The surface covered by this nanobody consisted of short helical stretches and their adjoining loops, with hydrophobic side chains lying among charged and polar ones. It belonged to a bacterial addiction module antidote protein of the HigA family.

Target sequence: MIPEFAGTAESVSRDEGLYRPHPGDVFKRRCLSKSRLKQPEIAALMGISPKHLSRFINGHVSVQIELARKLESVTNISAAAWLNYQNAYDLYKTSSSKPAKQLIYG

Starting nanobody: QVQLVESGGGLVQPGGSLRLSCAASRSLSEFAYVGWYRQAPGKERESVASHINGETILYADSVKGRFTISRDNAKNTVYLQMNSLKPEDTAVYYCTTVSRGSLIESWGQGTQVTVSS

In silico complex, binder last:
Amino acid sequence: MIPEFAGTAESVSRDEGLYRPHPGDVFKRRCLSKSRLKQPEIAALMGISPKHLSRFINGHVSVQIELARKLESVTNISAAAWLNYQNAYDLYKTSSSKPAKQLIYG
Amino acid sequence: QVQLVESGGGLVQPGGSLRLSCAASRSLSEFAYVGWYRQAPGKERESVASHINGETILYADSVKGRFTISRDNAKNTVYLQMNSLKPEDTAVYYCTTVSRGSLIESWGQGTQVTVSS
Repeated sequence: MIPEFAGTAESVSRDEGLYRPHPGDVFKRRCLSKSRLKQPEIAALMGISPKHLSRFINGHVSVQIELARKLESVTNISAAAWLNYQNAYDLYKTSSSKPAKQLIYG
Repeated sequence: QVQLVESGGGLVQPGGSLRLSCAASRSLSEFAYVGWYRQAPGKERESVASHINGETILYADSVKGRFTISRDNAKNTVYLQMNSLKPEDTAVYYCTTVSRGSLIESWGQGTQVTVSS
């Protein structure tokens, strides 16, 4: 047992149950809403198809490293932050089915 | 600081043609985006044609088949050939760019295009 971590696994689990939007929703609300460019222009700047961008915005495409770098290239939000949005969403979506805790140490 | 100077606007009858030019003070290779916007009186500024990353060309649906964006890299100049002009094309046309990396936007002062019988 490692007793002295702030933000224990249990504490992190409670935060994981709170609603977290898909990163595409974050992009739509915080980035796209401020842009004068239309989705096809943004997709071209990112080097992806308009369909791929649309699917991301609508929650059908997850952020991986390559997409995170492309999002960073067209926003003031880092690739790491985009990956964190995705991780938060994924943990939220699986919070009701997470495995029972079974420590492999102490 | 990028300077963009548009020229080639004017008065033309419906069905006519105009060619707009936009001379940039820097190499076009420095831009991730070069393109044309227009703004009619009382309306929002809208994208007309764009050339993105030297590869992708996009047009507004209302101008497809009538307008052609092109460029001359040696002259640092972007063009908009406008054919089959209609009264609804009447607007101030702006050359605009977005710099690679920094994503800084630059705009010309605009050139008036008037299509009227």

All structures and outcomes described here came from computation, and none was measured in an experiment. Each candidate was made from the best design so far, called the reference, and compared with it. Replacements were always in the binder, and numbering is sequential along each chain rather than by an antibody scheme.

## Candidate 1: S50→R

S50→R in CDR2 was predicted to be tolerated, with no real gain. The starting design could not be placed reliably on the target, whereas here the arginine lay against target E41 and formed a salt bridge with it. That charge pair brought no overall advantage, and the start remained the reference.

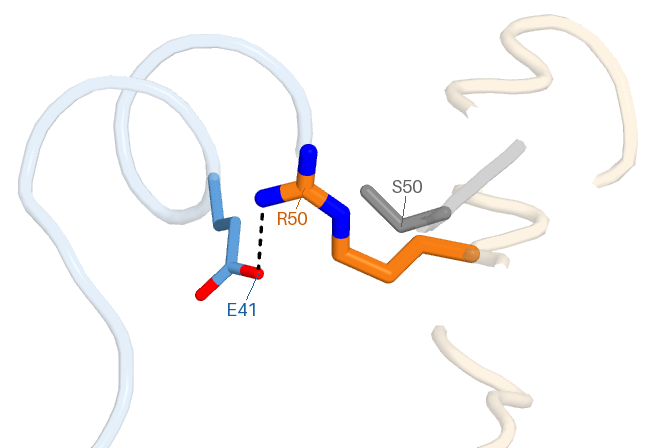
S50→R beside target E41, with the old side chain in gray, the new one in orange and the target in blue. Only one of the repeated predictions is pictured each time, with dashes for its possible hydrogen bonds; the description keeps to bonds found in a majority of the models.

## Candidate 2: I52→R

I52→R, also in CDR2, gave a poorer predicted binder. Neither version settled into a trustworthy position, so contacts could not explain the decline.

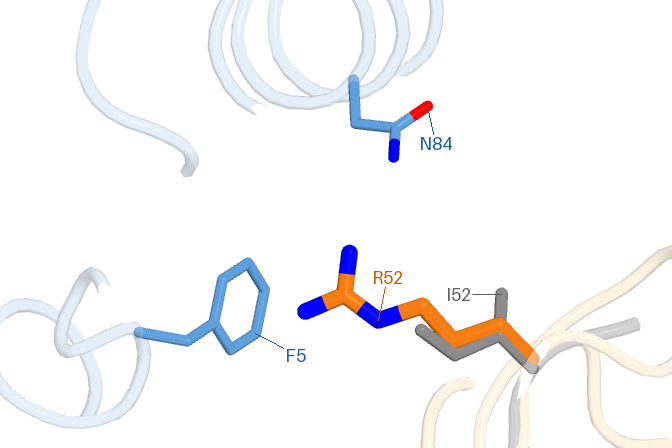
I52→R with target F5 and N84, the old binder superimposed on the new pose.

## Candidate 3: L103→V

L103→V in CDR3 left the prediction essentially unchanged. The binding geometry was as uncertain with the shorter side chain as before, and leucine stayed.

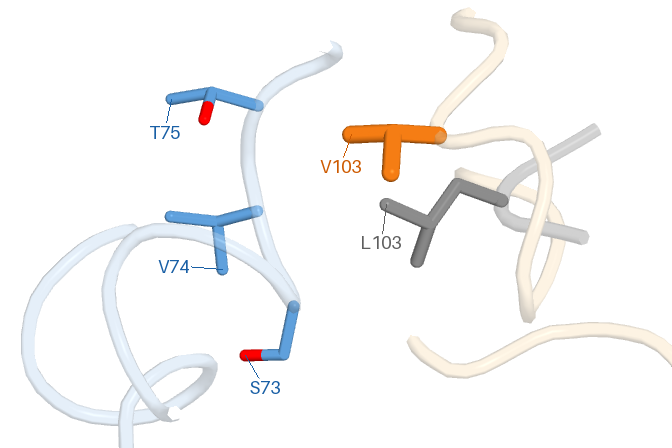
L103→V with target S73, V74 and T75.

## Candidate 4: I52→E

I52→E came out behind in the prediction, again without a dependable structure. Both charges had now fared worse than isoleucine, suggesting a preference for a nonpolar side chain here.

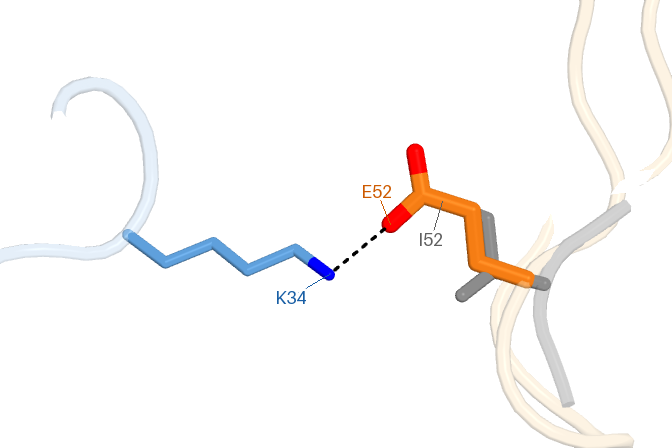
I52→E with target K34, the old binder superimposed on the new pose.

## Candidate 5: L58→I and E105→M

With L58→I in CDR2 and E105→M in CDR3, the modelled interaction got much stronger. A well-defined complex emerged, in which binder I58 rested on target E41 and binder M105 lay across target R36 and L37.

Methionine is flexible and nonpolar, a plausible match for a leucine and the hydrocarbon stem of an arginine. Isoleucine can likewise cover the stem of a glutamate. Because the replacements arrived together, neither could take sole credit, and both entered the new reference.

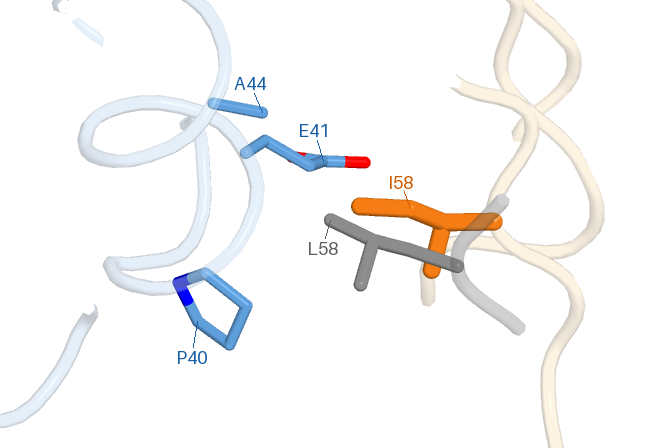
L58→I with target P40, E41 and A44.

## Candidate 6: A32→P

A32→P in CDR1 was predicted to be advantageous and was carried forward. Alanine had only grazed target L45, while proline packed against it, as did the neighbouring binder Y33. Hydrogen bonds shifted too: target E41 lost those from binder Y33 and Y37 and gained one from binder S50, and binder N53 reached the backbone of target A44.

Proline adds a little nonpolar surface and restricts the backbone, and either property may have helped the loop sit against the target leucine.

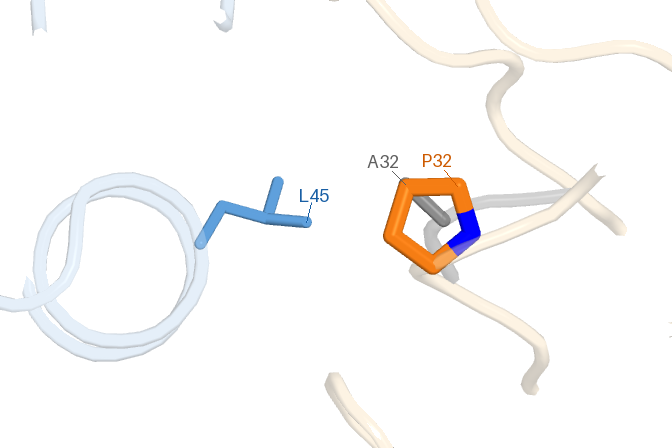
A32→P beside target L45.

## Candidate 7: L103→Q

L103→Q produced a far poorer predicted binder and was dropped. In the reference, the leucine nestled among target F27, C31, I42 and V74, while its backbone hydrogen-bonded to target S35 and to the backbone of V74. With glutamine, the nanobody no longer had a reliable placement. The likely cause was a polar amide in a hydrophobic pocket, where it would give up water for little in return.

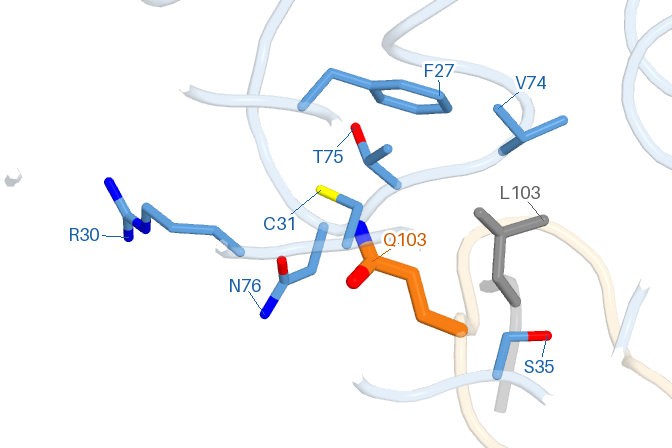
L103→Q overlaid on the reference pose, with target F27, R30, C31, S35, V74, T75 and N76.

## Candidate 8: R100→L

The modelled interaction got weaker with R100→L in CDR3, so arginine stayed. It had only brushed target S73, and leucine made no consistent contact, although binder S50 gained packing against target E41. These small changes did not account well for the loss. Perhaps a position with so little target contact was better served by a water-friendly side chain.

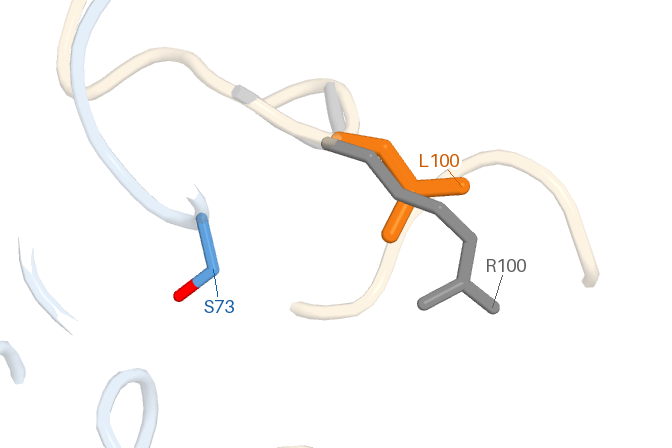
R100→L near target S73.

## Candidate 9: I52→M

I52→M came out level with the reference in the prediction and was not adopted. Methionine covered the same target residues as isoleucine, E41, A44 and L45, and binder S50 picked up packing against that glutamate. The patch apparently accepted either shape of medium-sized hydrophobic side chain.

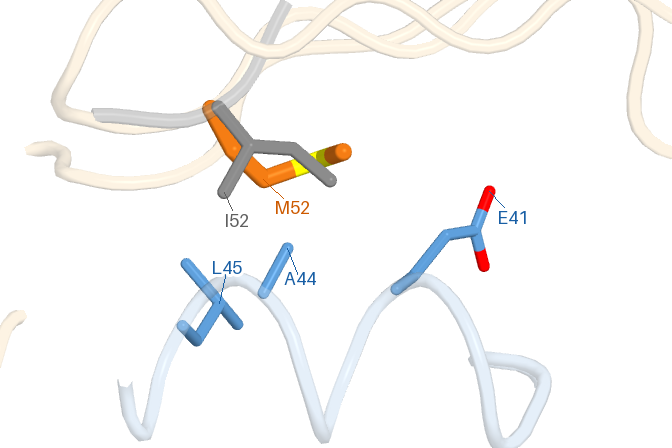
I52→M with target E41, A44 and L45.

## Candidate 10: I52→G

I52→G was predicted to be severely damaging. It removed the side chain that had spanned target E41, A44 and L45, and the complex lost its defined arrangement. Missing nonpolar bulk was the probable reason, perhaps compounded by a more flexible CDR2.

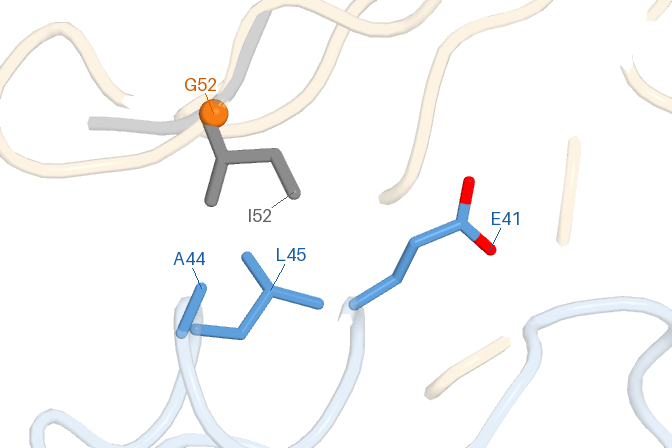
I52→G overlaid on the reference pose, with target E41, A44 and L45.

## Candidate 11: P32→W

P32→W fell far behind in the prediction. Proline had fitted against target L45, but the tryptophan variant could not be positioned with confidence. Its large ring may have been too bulky for the space, or the loop may have needed the constraint of proline, which was kept.

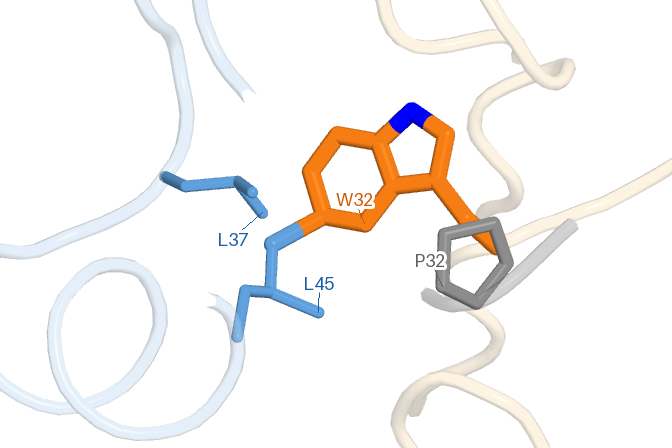
P32→W with target L37 and L45.

## Candidate 12: G101→R

G101→R in CDR3 made a better predicted binder, which became the reference. Glycine had formed a backbone-to-backbone hydrogen bond with target S73. Arginine kept it, paired its backbone with that of target N76, and also hydrogen-bonded to the backbone of target T75. Elsewhere, binder S50 gained packing on target E41, while binder I104 eased away from target K34.

No salt bridge appeared, so the benefit seemed to come from fuller hydrogen bonding to the target's main chain, where a helix gave way to a loop.

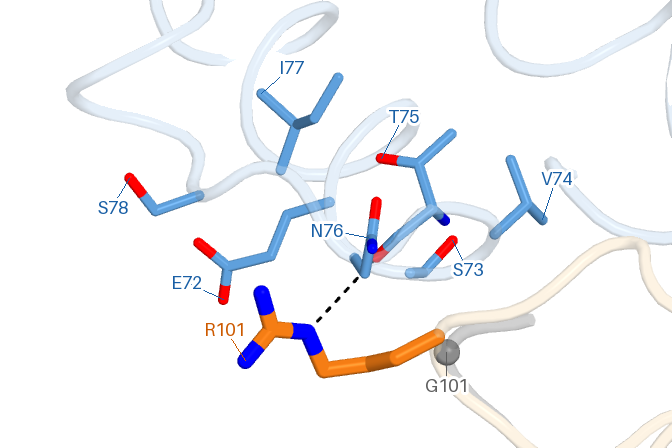
G101→R alongside target residues E72 to S78.

## Candidate 13: I58→L and M105→E

Restoring the starting residues through I58→L and M105→E made the modelled interaction much weaker. Leucine touched target P40 and E41 just as isoleucine had. Glutamate stayed against target R36 and formed a salt bridge with it, but lost methionine's contact with target L37.

Binder Y33 regained its hydrogen bond to target E41, and binder R45 no longer sat near the like-charged target R36. Against that, binder S50 lost its packing on target E41, and binder N53 its bond to the backbone of target L45. Lost packing may have outweighed the better charge pairing, though this double replacement could not isolate a cause. The reference stood.

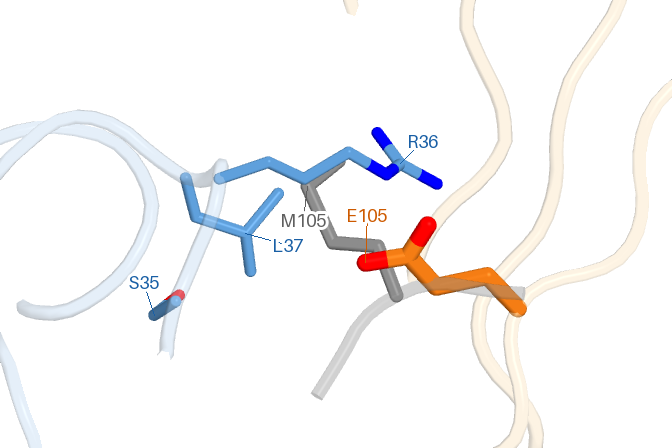
M105→E with target S35, R36 and L37.

## Candidate 14: S102→G

S102→G in CDR3 was a far poorer predicted binder. Serine had paired its backbone with that of target V74, whereas glycine held no lasting contact. Binder R101 also lost its backbone bond to target S73, and binder Y33 and N53 lost contacts with target L45. New packing of binder V98 on target L37 did not compensate.

Glycine can make the same backbone bonds as serine, so the trouble was probably a loop too flexible to hold them in line.

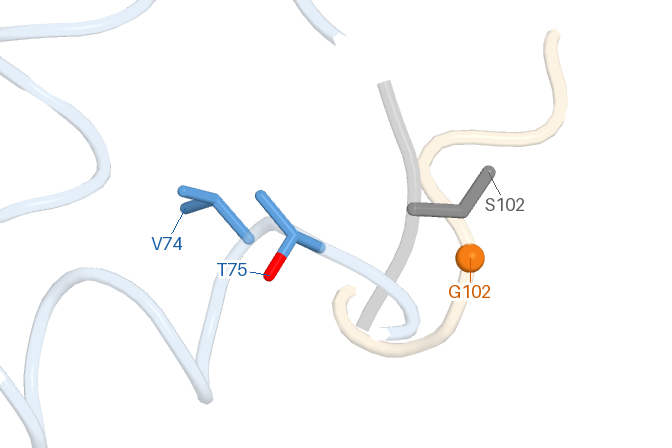
S102→G with target V74 and T75.

## Candidate 15: R101→G and I104→V

The combination of R101→G and I104→V came out behind in the prediction. Glycine retained the bond to target S73 but gave up those to T75 and N76, while valine, like isoleucine, only skimmed target K34. Given candidate 12, losing arginine was the likelier cause, although the valine was never tested alone. Neither replacement was kept.

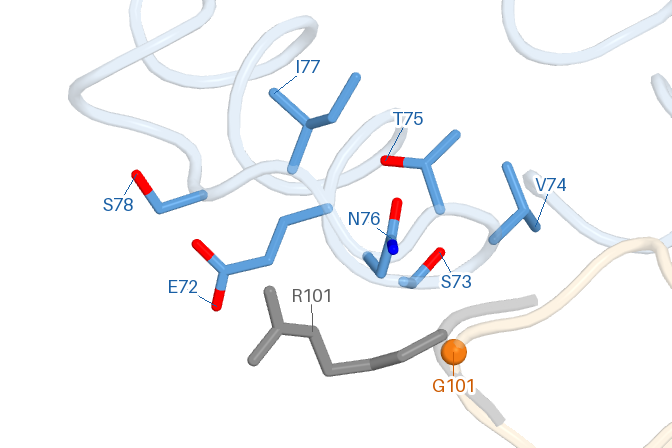
R101→G alongside target residues E72 to S78.

## Candidate 16: I58→M

I58→M was predicted to be tolerated, without improving on the reference. Methionine lay against target P40 and E41 as isoleucine had. Target E41 lost a hydrogen bond from binder S47 and packing from binder S50, at no evident cost.

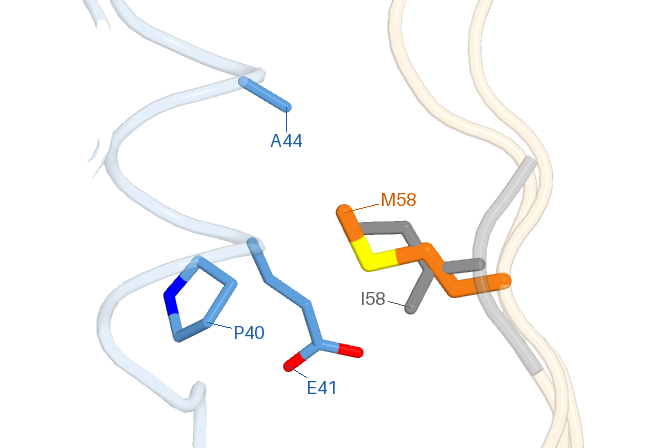
I58→M with target P40, E41 and A44.

## The resulting design

The best design overall was candidate 12, which carried A32→P, L58→I, G101→R and E105→M. It was a far better predicted binder than the start, with a confidently modelled interface.

Final nanobody: QVQLVESGGGLVQPGGSLRLSCAASRSLSEFPYVGWYRQAPGKERESVASHINGETIIYADSVKGRFTISRDNAKNTVYLQMNSLKPEDTAVYYCTTVSRRSLIMSWGQGTQVTVSS

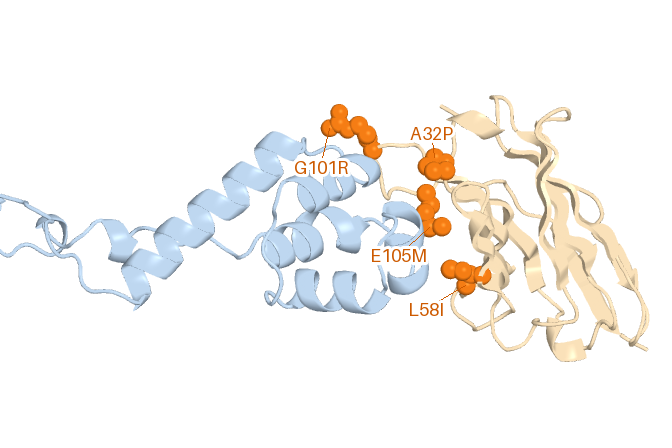
The whole final complex, with the target in pale blue, the binder in pale orange and side chains that differ from the start as orange spheres.

## What this target wanted

In CDR3, the predictions favored a hydrophobic anchor beside a run of backbone hydrogen bonds. Binder L103 occupied the pocket formed by target F27, C31, I42 and V74, while binder R101 and S102 followed the target's main chain from S73 to N76. Binder M105, on target R36 and L37, was favored in combination with I58.

Along the target helix from P40 to L45, the predictions favored nonpolar side chains of moderate size: proline at binder position 32, and isoleucine or methionine at 52 and 58. Binder S50 and N53 supplied hydrogen bonds around this patch.

The changes to avoid, according to the models, were glutamine at binder position 103, charge at 52, tryptophan at 32, leucine at 100, and glycine at 52, 101 or 102. Glutamate at 105 together with leucine at 58 was also disfavored, despite its salt bridge. Overall, the predictions rewarded well-fitted hydrophobic contacts and backbone pairing more than added charge pairs.